The target is an NADH-quinone oxidoreductase from the Terrabacteria group, possibly just one domain of it.

Target sequence: MGIERERLLETMYELRELGFDRLTMVTAVDRGEYFVLVYRLKSRTLSAGLFVKTKVPRDETQVASVYEVWPAADWQEREVFDLFGIEFLGHPDLRRILLPEEWVGHPLRKDYSDPRVIRRPDYT

Its site combines a β-sheet face, an adjoining helical patch and several loops. The binder is a 65-residue miniprotein with three helices.

Starting binder: SPAELQRRFVEILRKYYERIGEAAEKIEDYSKLLREVKEAVSEMRSELRKLGFRVEFPLMRLANQ

Modelled complex:
Amino acid sequence: MGIERERLLETMYELRELGFDRLTMVTAVDRGEYFVLVYRLKSRTLSAGLFVKTKVPRDETQVASVYEVWPAADWQEREVFDLFGIEFLGHPDLRRILLPEEWVGHPLRKDYSDPRVIRRPDYT
Amino acid sequence: SPAELQRRFVEILRKYYERIGEAAEKIEDYSKLLREVKEAVSEMRSELRKLGFRVEFPLMRLANQ
């Protein structure tokens, strides 16, 4: 299920009202010009699961947090922030959770360069 | 060395997070996509454990549910 970023939070509230009471996954992939965020929702009452997807532009790398809909999003949004640098607006305490505090940058971005390692551009 | 372990840790994460993300773009069927995610997470856990990393971060918990 693909959703425009600007409609993500309202749609997630609607899905919660339809019976999707659990958020069990938040992850991302870097596609260059944009990231794709992937959410897994579950419903006990409907005995159903759903994957929700949204695109986040690379040049405006932010999206509404769904923490207010499912508090379980807390650590999962921090994981995505830590690895990809996607900001979740409205998250109560958005900070690194996997990498050390002194780590510079977001290593799962395609343009990531480790500041302690100097790398030349690849040439053919 | 600590720097080498960090590089290998990141390489494993990139491999599996990219695999999961590509599957999520291509696969519309919920059950098929969930199976692909669980397989990728299981393999990622195994590779991390070979390096001595026993961490269970949020994405990895999906394979246990």

All structures and changes in binding described here come from computation, not measurement.

At the start, the binder's first helix runs from target W103 and P107, past L83 and F84, to V36 and V38 on the sheet. Its second helix covers target F51 and R40, and its third meets target M25, W75 and E79. Every swap is in the binder, and each variant is compared with the baseline, the best design so far.

Q: What does G21M, in the first helix, do?

A: It is predicted to bind far worse. Glycine only grazes target V29, whereas methionine presses against A28, V29, V36 and V38. Binder E22 loses its salt bridge to target R31, and binder A24 leaves target V38, suggesting that the added bulk displaces the helix.

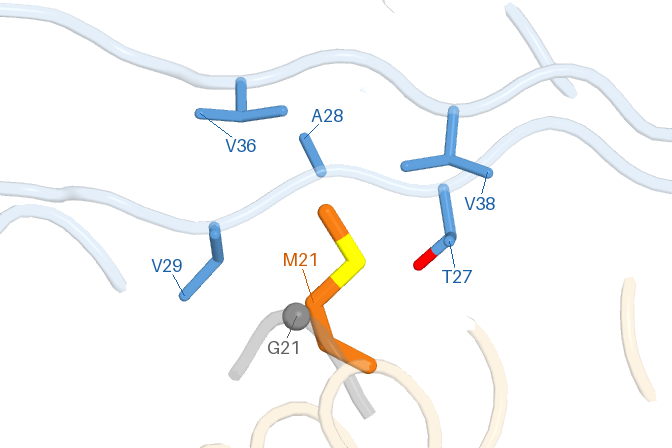
G21M beside target A28, V29, V36 and V38, with the old side chain gray, the new one orange and target residues blue. Only one of the repeated predictions is pictured each time, with dashes for its possible hydrogen bonds; the discussion ignores those that don't recur across predictions.

Q: How does F57H+L62A, just before and within the third helix, fare?

A: The pair is predicted to be tolerated, with no clear gain, so the baseline stays. Histidine gives up most of phenylalanine's contact with target L98, and alanine loses leucine's contacts with target M25 and R40. Why these losses cost so little is unclear.

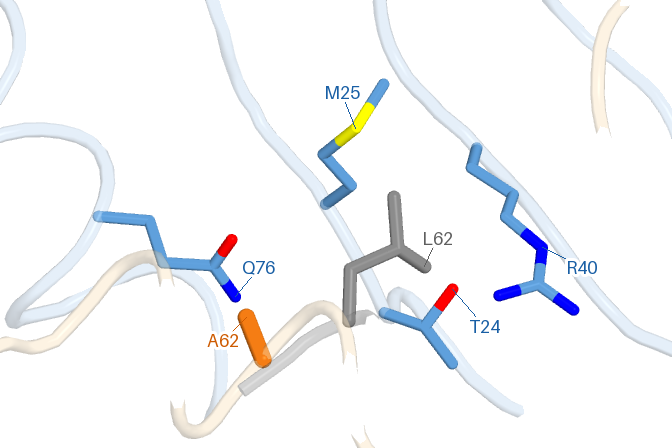
L62A with target T24, M25, R40 and Q76.

Q: What follows from G21A+L59F, in the first and third helices?

A: A large predicted loss. Alanine rests against target V29. Phenylalanine keeps the backbone hydrogen bond to target E79 but loses leucine's contact with target M25. Either swap could be responsible.

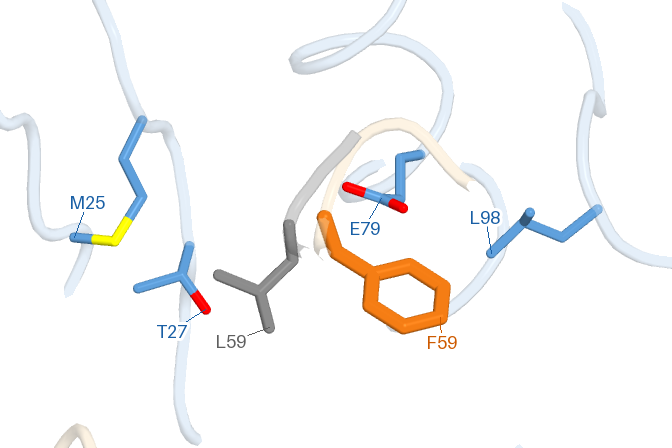
L59F with target M25, T27, E79 and L98.

Q: What about Y17K, midway along the first helix?

A: This variant is predicted to bind much more weakly. Tyrosine hydrogen-bonds to target E79 and lies against L83, F84 and L108. Lysine forms a salt bridge with target E79 and a hydrogen bond to T27, but loses F84. Charge pairing apparently cannot replace a ring in this largely hydrophobic pocket.

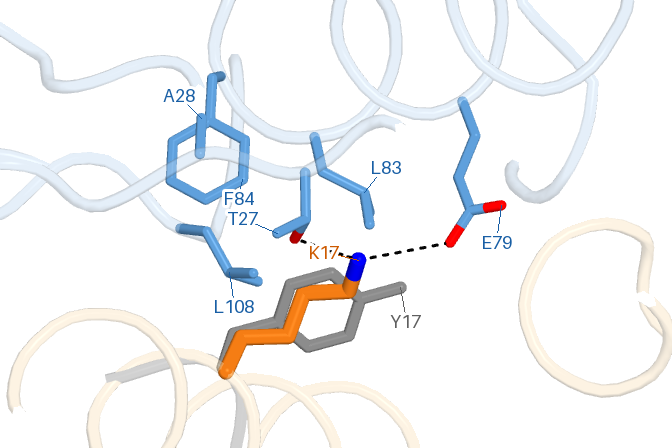
Y17K among target T27, E79, L83, F84 and L108.

Q: What does L59F do alone?

A: It is predicted to bind worse. The ring contacts target M25 and T27, but the backbone hydrogen bond to target E79 disappears, so phenylalanine may fit less well than leucine. The loss is milder than with G21A+L59F, implying that alanine adds to the damage in that pair.

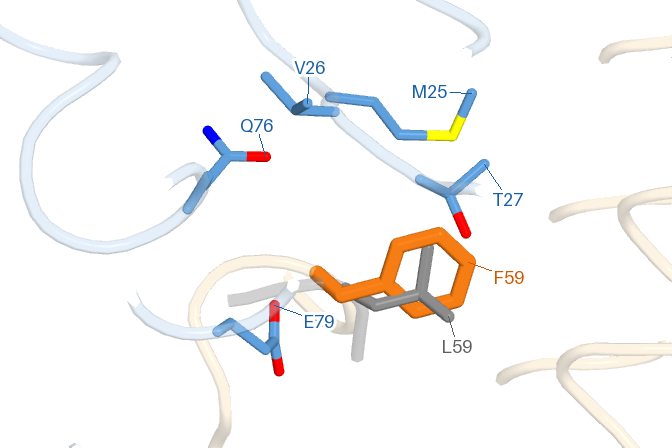
L59F near target M25, T27 and E79.

Q: How does R61Y, in the third helix, compare?

A: It is a better predicted binder and becomes the baseline. Arginine only brushes target W75, and tyrosine has no lasting target contact, so the contacts do not explain the gain.

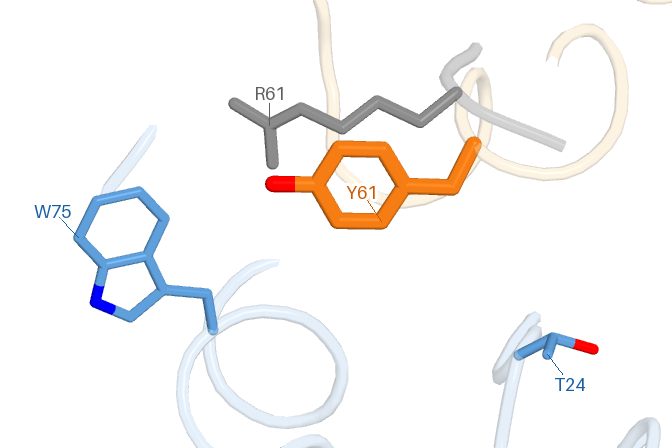
R61Y with target T24 and W75.

Q: What happens with Y17W+L33E, in the first and second helices?

A: The combination is predicted to be damaging. Tryptophan keeps tyrosine's hydrophobic partners but hydrogen-bonds to target T27 instead of E79. Glutamate abandons leucine's contact with target F51, and binder Y30 loses its hydrogen bond to target R40. The two swaps' effects cannot be separated.

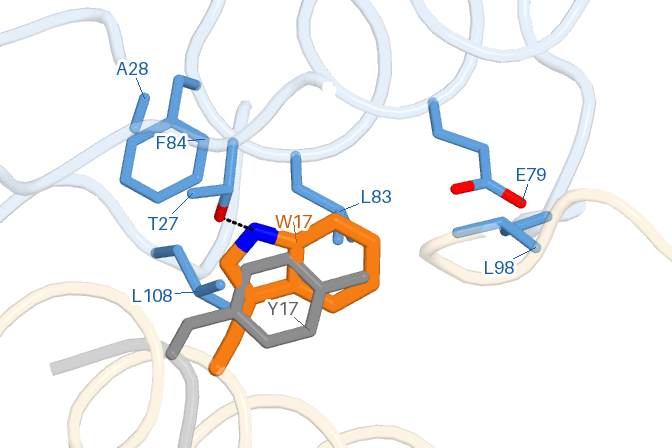
Y17W among target T27, E79, L83, F84 and L108.

Q: What is the effect of V37F, in the second helix?

A: The result is a poorer predicted binder. Valine scarcely reaches target M25, while phenylalanine meets M25, V38 and F51. The extra contact does not help, perhaps because the ring crowds the sheet.

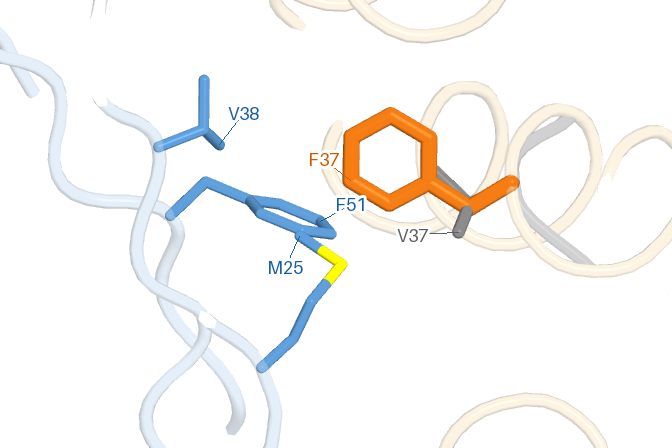
V37F facing target M25, V38 and F51.

Q: And Q65E, at the binder's C-terminus?

A: This swap is predicted to be advantageous and joins R61Y in the baseline. Glutamine lies loosely by target T24, R40 and K42. Glutamate forms a salt bridge with target R40, a plausible source of the gain at this basic patch.

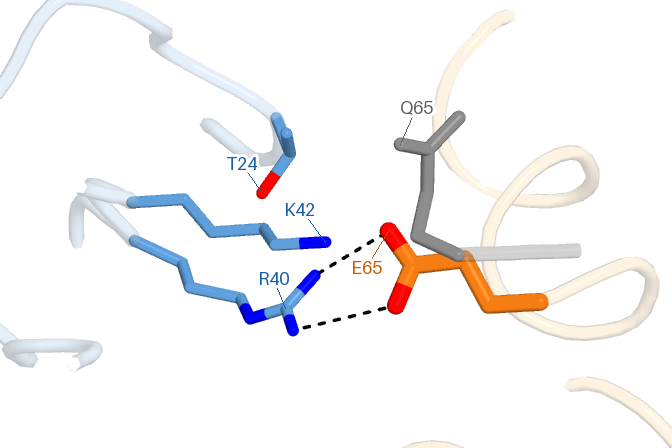
Q65E near target T24, R40 and K42.

Q: What does A24V, late in the first helix, change?

A: Predicted binding is about the same, and the swap is not kept. Valine preserves alanine's contact with target V38 and the backbone hydrogen bond to target K53. It also leans on that lysine, to no evident benefit.

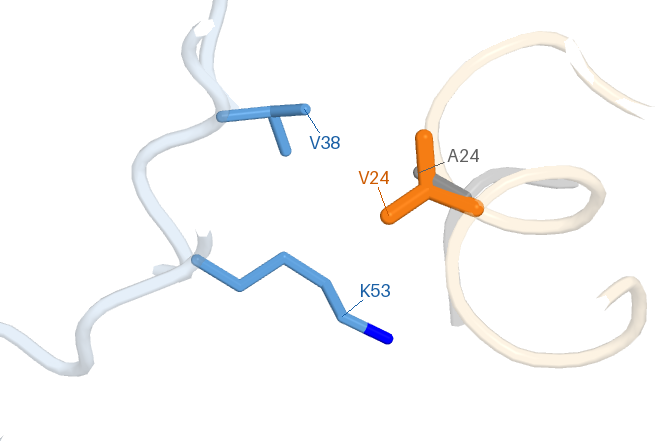
A24V beside target V38 and K53.

Q: How does Q6I+V10I, early in the first helix, fare?

A: It is predicted to bind more tightly, and both swaps enter the baseline. Binder I6 keeps target W103 and adds P100, while binder I10 keeps target W103 and P107 and adds L99. Binder R7 also gains a salt bridge to target D114. Fuller coverage of the hydrophobic loop probably helps, though neither swap can be credited alone.

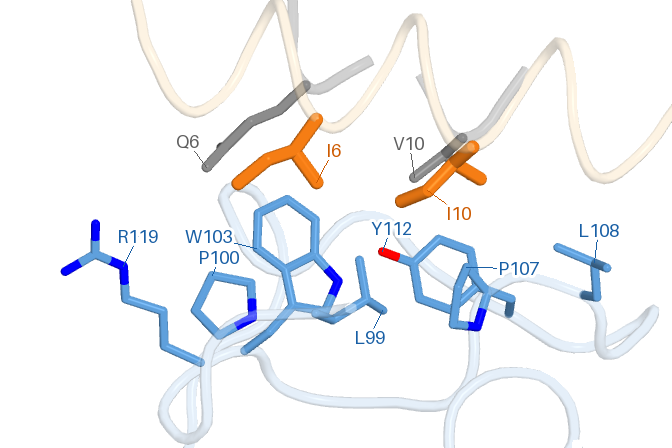
Q6I+V10I with target L99, P100, W103 and P107.

Q: What comes of L34K, in the second helix?

A: It is predicted to bind far worse. Leucine lies against target R40 and F51. Lysine loses that packing and brings a positive charge near the arginine, so repulsion probably compounds the loss.

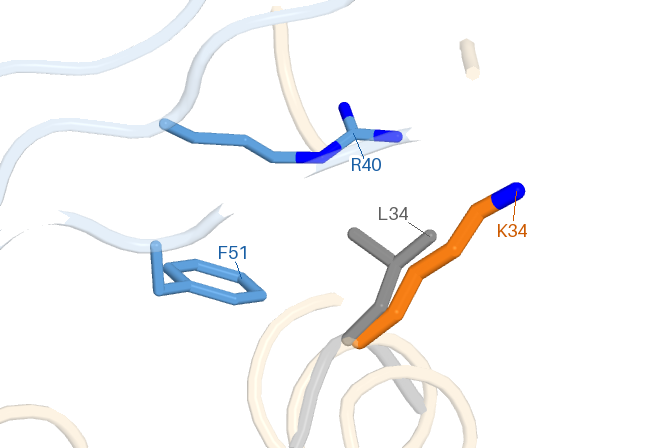
L34K beside target R40 and F51.

Q: What does L59F do on the present baseline?

A: Here the predicted loss is large. Phenylalanine again contacts target M25 and T27 while the backbone hydrogen bond to target E79 is lost, reinforcing the inference that leucine's shape suits this spot.

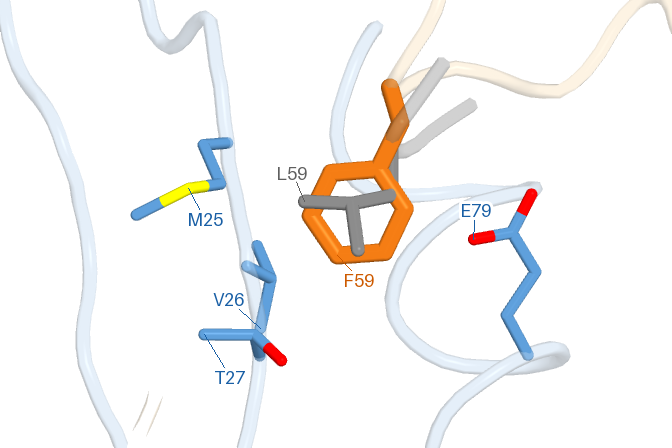
L59F with target M25, V26, T27 and E79.

Q: What about the charge reversal E18R, in the first helix?

A: It gives a much poorer predicted binder. Glutamate skims target V29, and arginine only skims target L108 and R109. Binder L62 also loses contact with target R40, but these small changes hardly explain so large an effect.

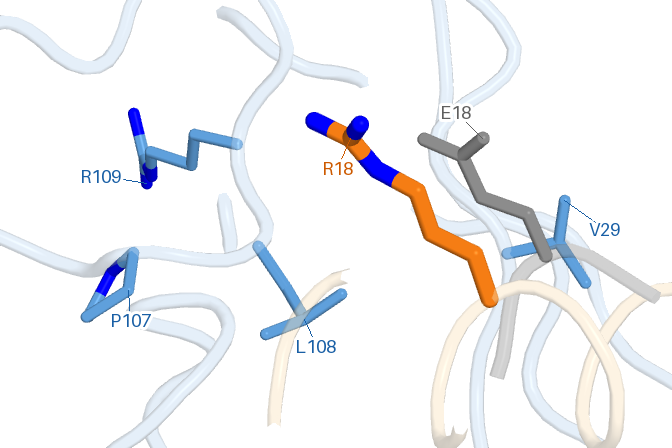
E18R near target V29, L108 and R109.

Q: How does the combination E18R+L59F behave?

A: It is predicted to bind far more weakly. Arginine now rests on target L108, but phenylalanine holds neither of leucine's partners, target M25 and E79. Each swap is unfavorable alone, and neither rescues the other.

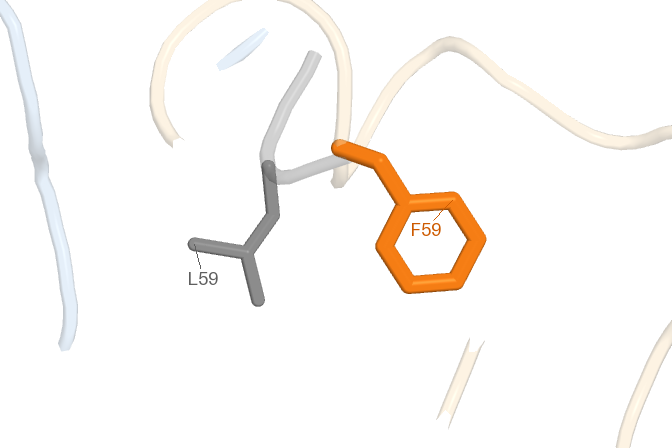
L59F, with the old binder superimposed on the new pose.

Q: What does M60E, in the third helix, bring?

A: A large predicted loss. Methionine has no stable target contact, whereas glutamate meets target W75. Binder Y17, Y30 and L34 lose contacts with target F84, L50 and R40 respectively, which suggests a wider shift in how the binder sits.

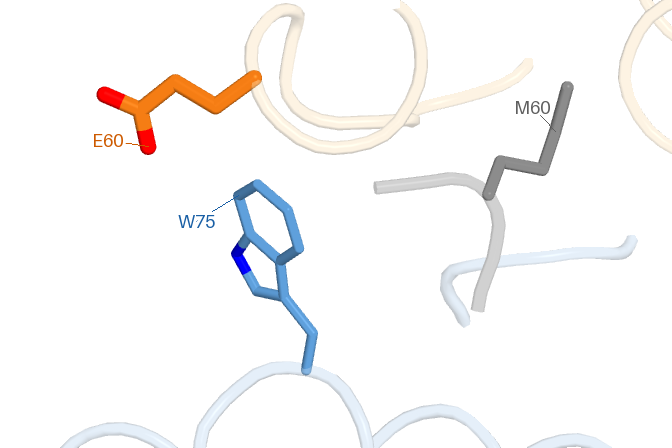
M60E near target W75, with the old binder overlaid on the new pose.

Q: What happens with G21S+P58G, in the first and third helices?

A: The pair is predicted to be very damaging. Serine presses on target V29, glycine gives up proline's packing against target W75 and Q76, and binder Y17 loses its hydrogen bond to target E79. Crowding at binder position 21 or a looser third helix could each contribute.

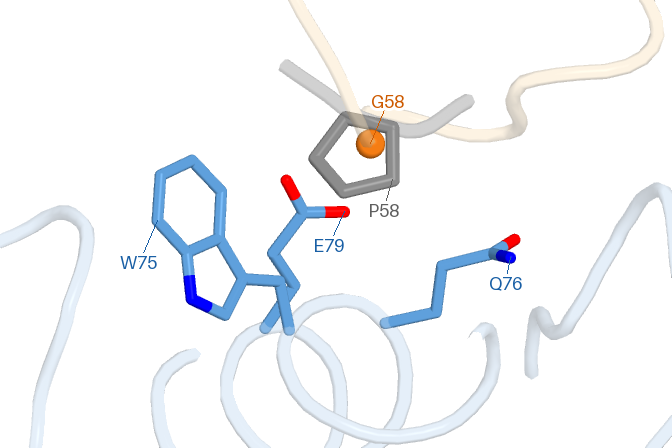
P58G with target W75, Q76 and E79.

Q: How does I20F, in the first helix, compare?

A: It is predicted to bind much worse. Isoleucine lightly touches target T27, and phenylalanine finds no steady partner on the target. Binder L34 comes away from target R40 and F51, so the ring may disturb the arrangement of the binder's helices.

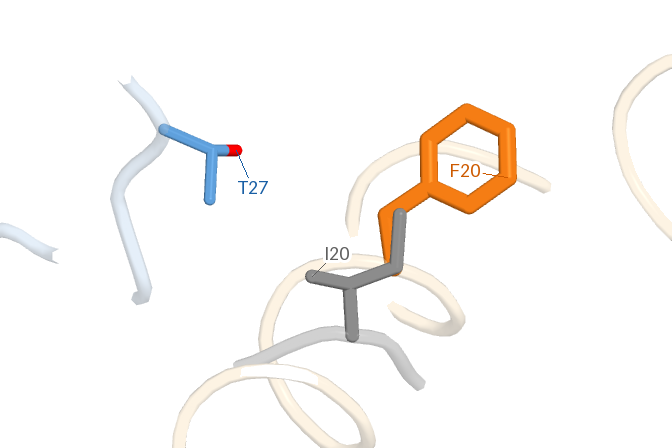
I20F near target T27.

The best design carries Q6I+V10I+R61Y+Q65E and is predicted to bind far better than the start, with a confidently modelled interface.

Final binder: SPAELIRRFIEILRKYYERIGEAAEKIEDYSKLLREVKEAVSEMRSELRKLGFRVEFPLMYLANE

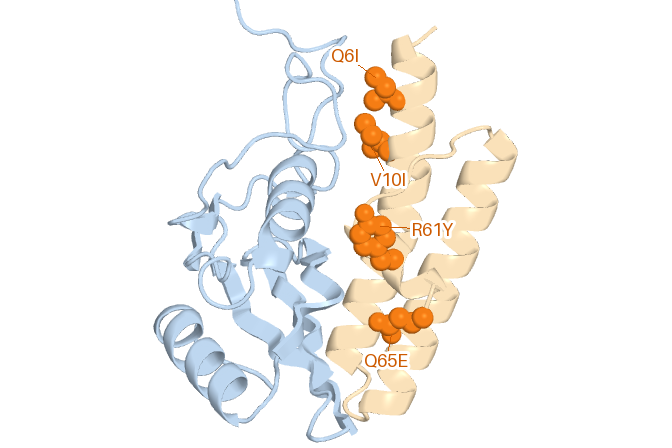
The final complex, with the target pale blue, the binder pale orange and the side chains changed from the start as orange spheres.

For this target, the predictions favor closely fitted hydrophobic side chains supported by a few polar links. In the binder's first helix, that means isoleucines at 6 and 10 against the loop around target W103, and tyrosine at 17 to reach both target E79 and the L83, F84 and L108 pocket. Binder Y30, L33 and L34 cover target F51, while binder P58 and L59 seat the third helix on target W75 and M25. At the edges, binder R7, E25 and E65 pair with target D114, R31 and R40 respectively. Tyrosine is favored over arginine at binder position 61, without a clear interface role.

The predictions also favor keeping glycine at binder position 21. They disfavor phenylalanine at 20, 37 or 59, lysine at 17 or 34, arginine at 18 and glutamate at 60, even where the new side chain touches more of the target.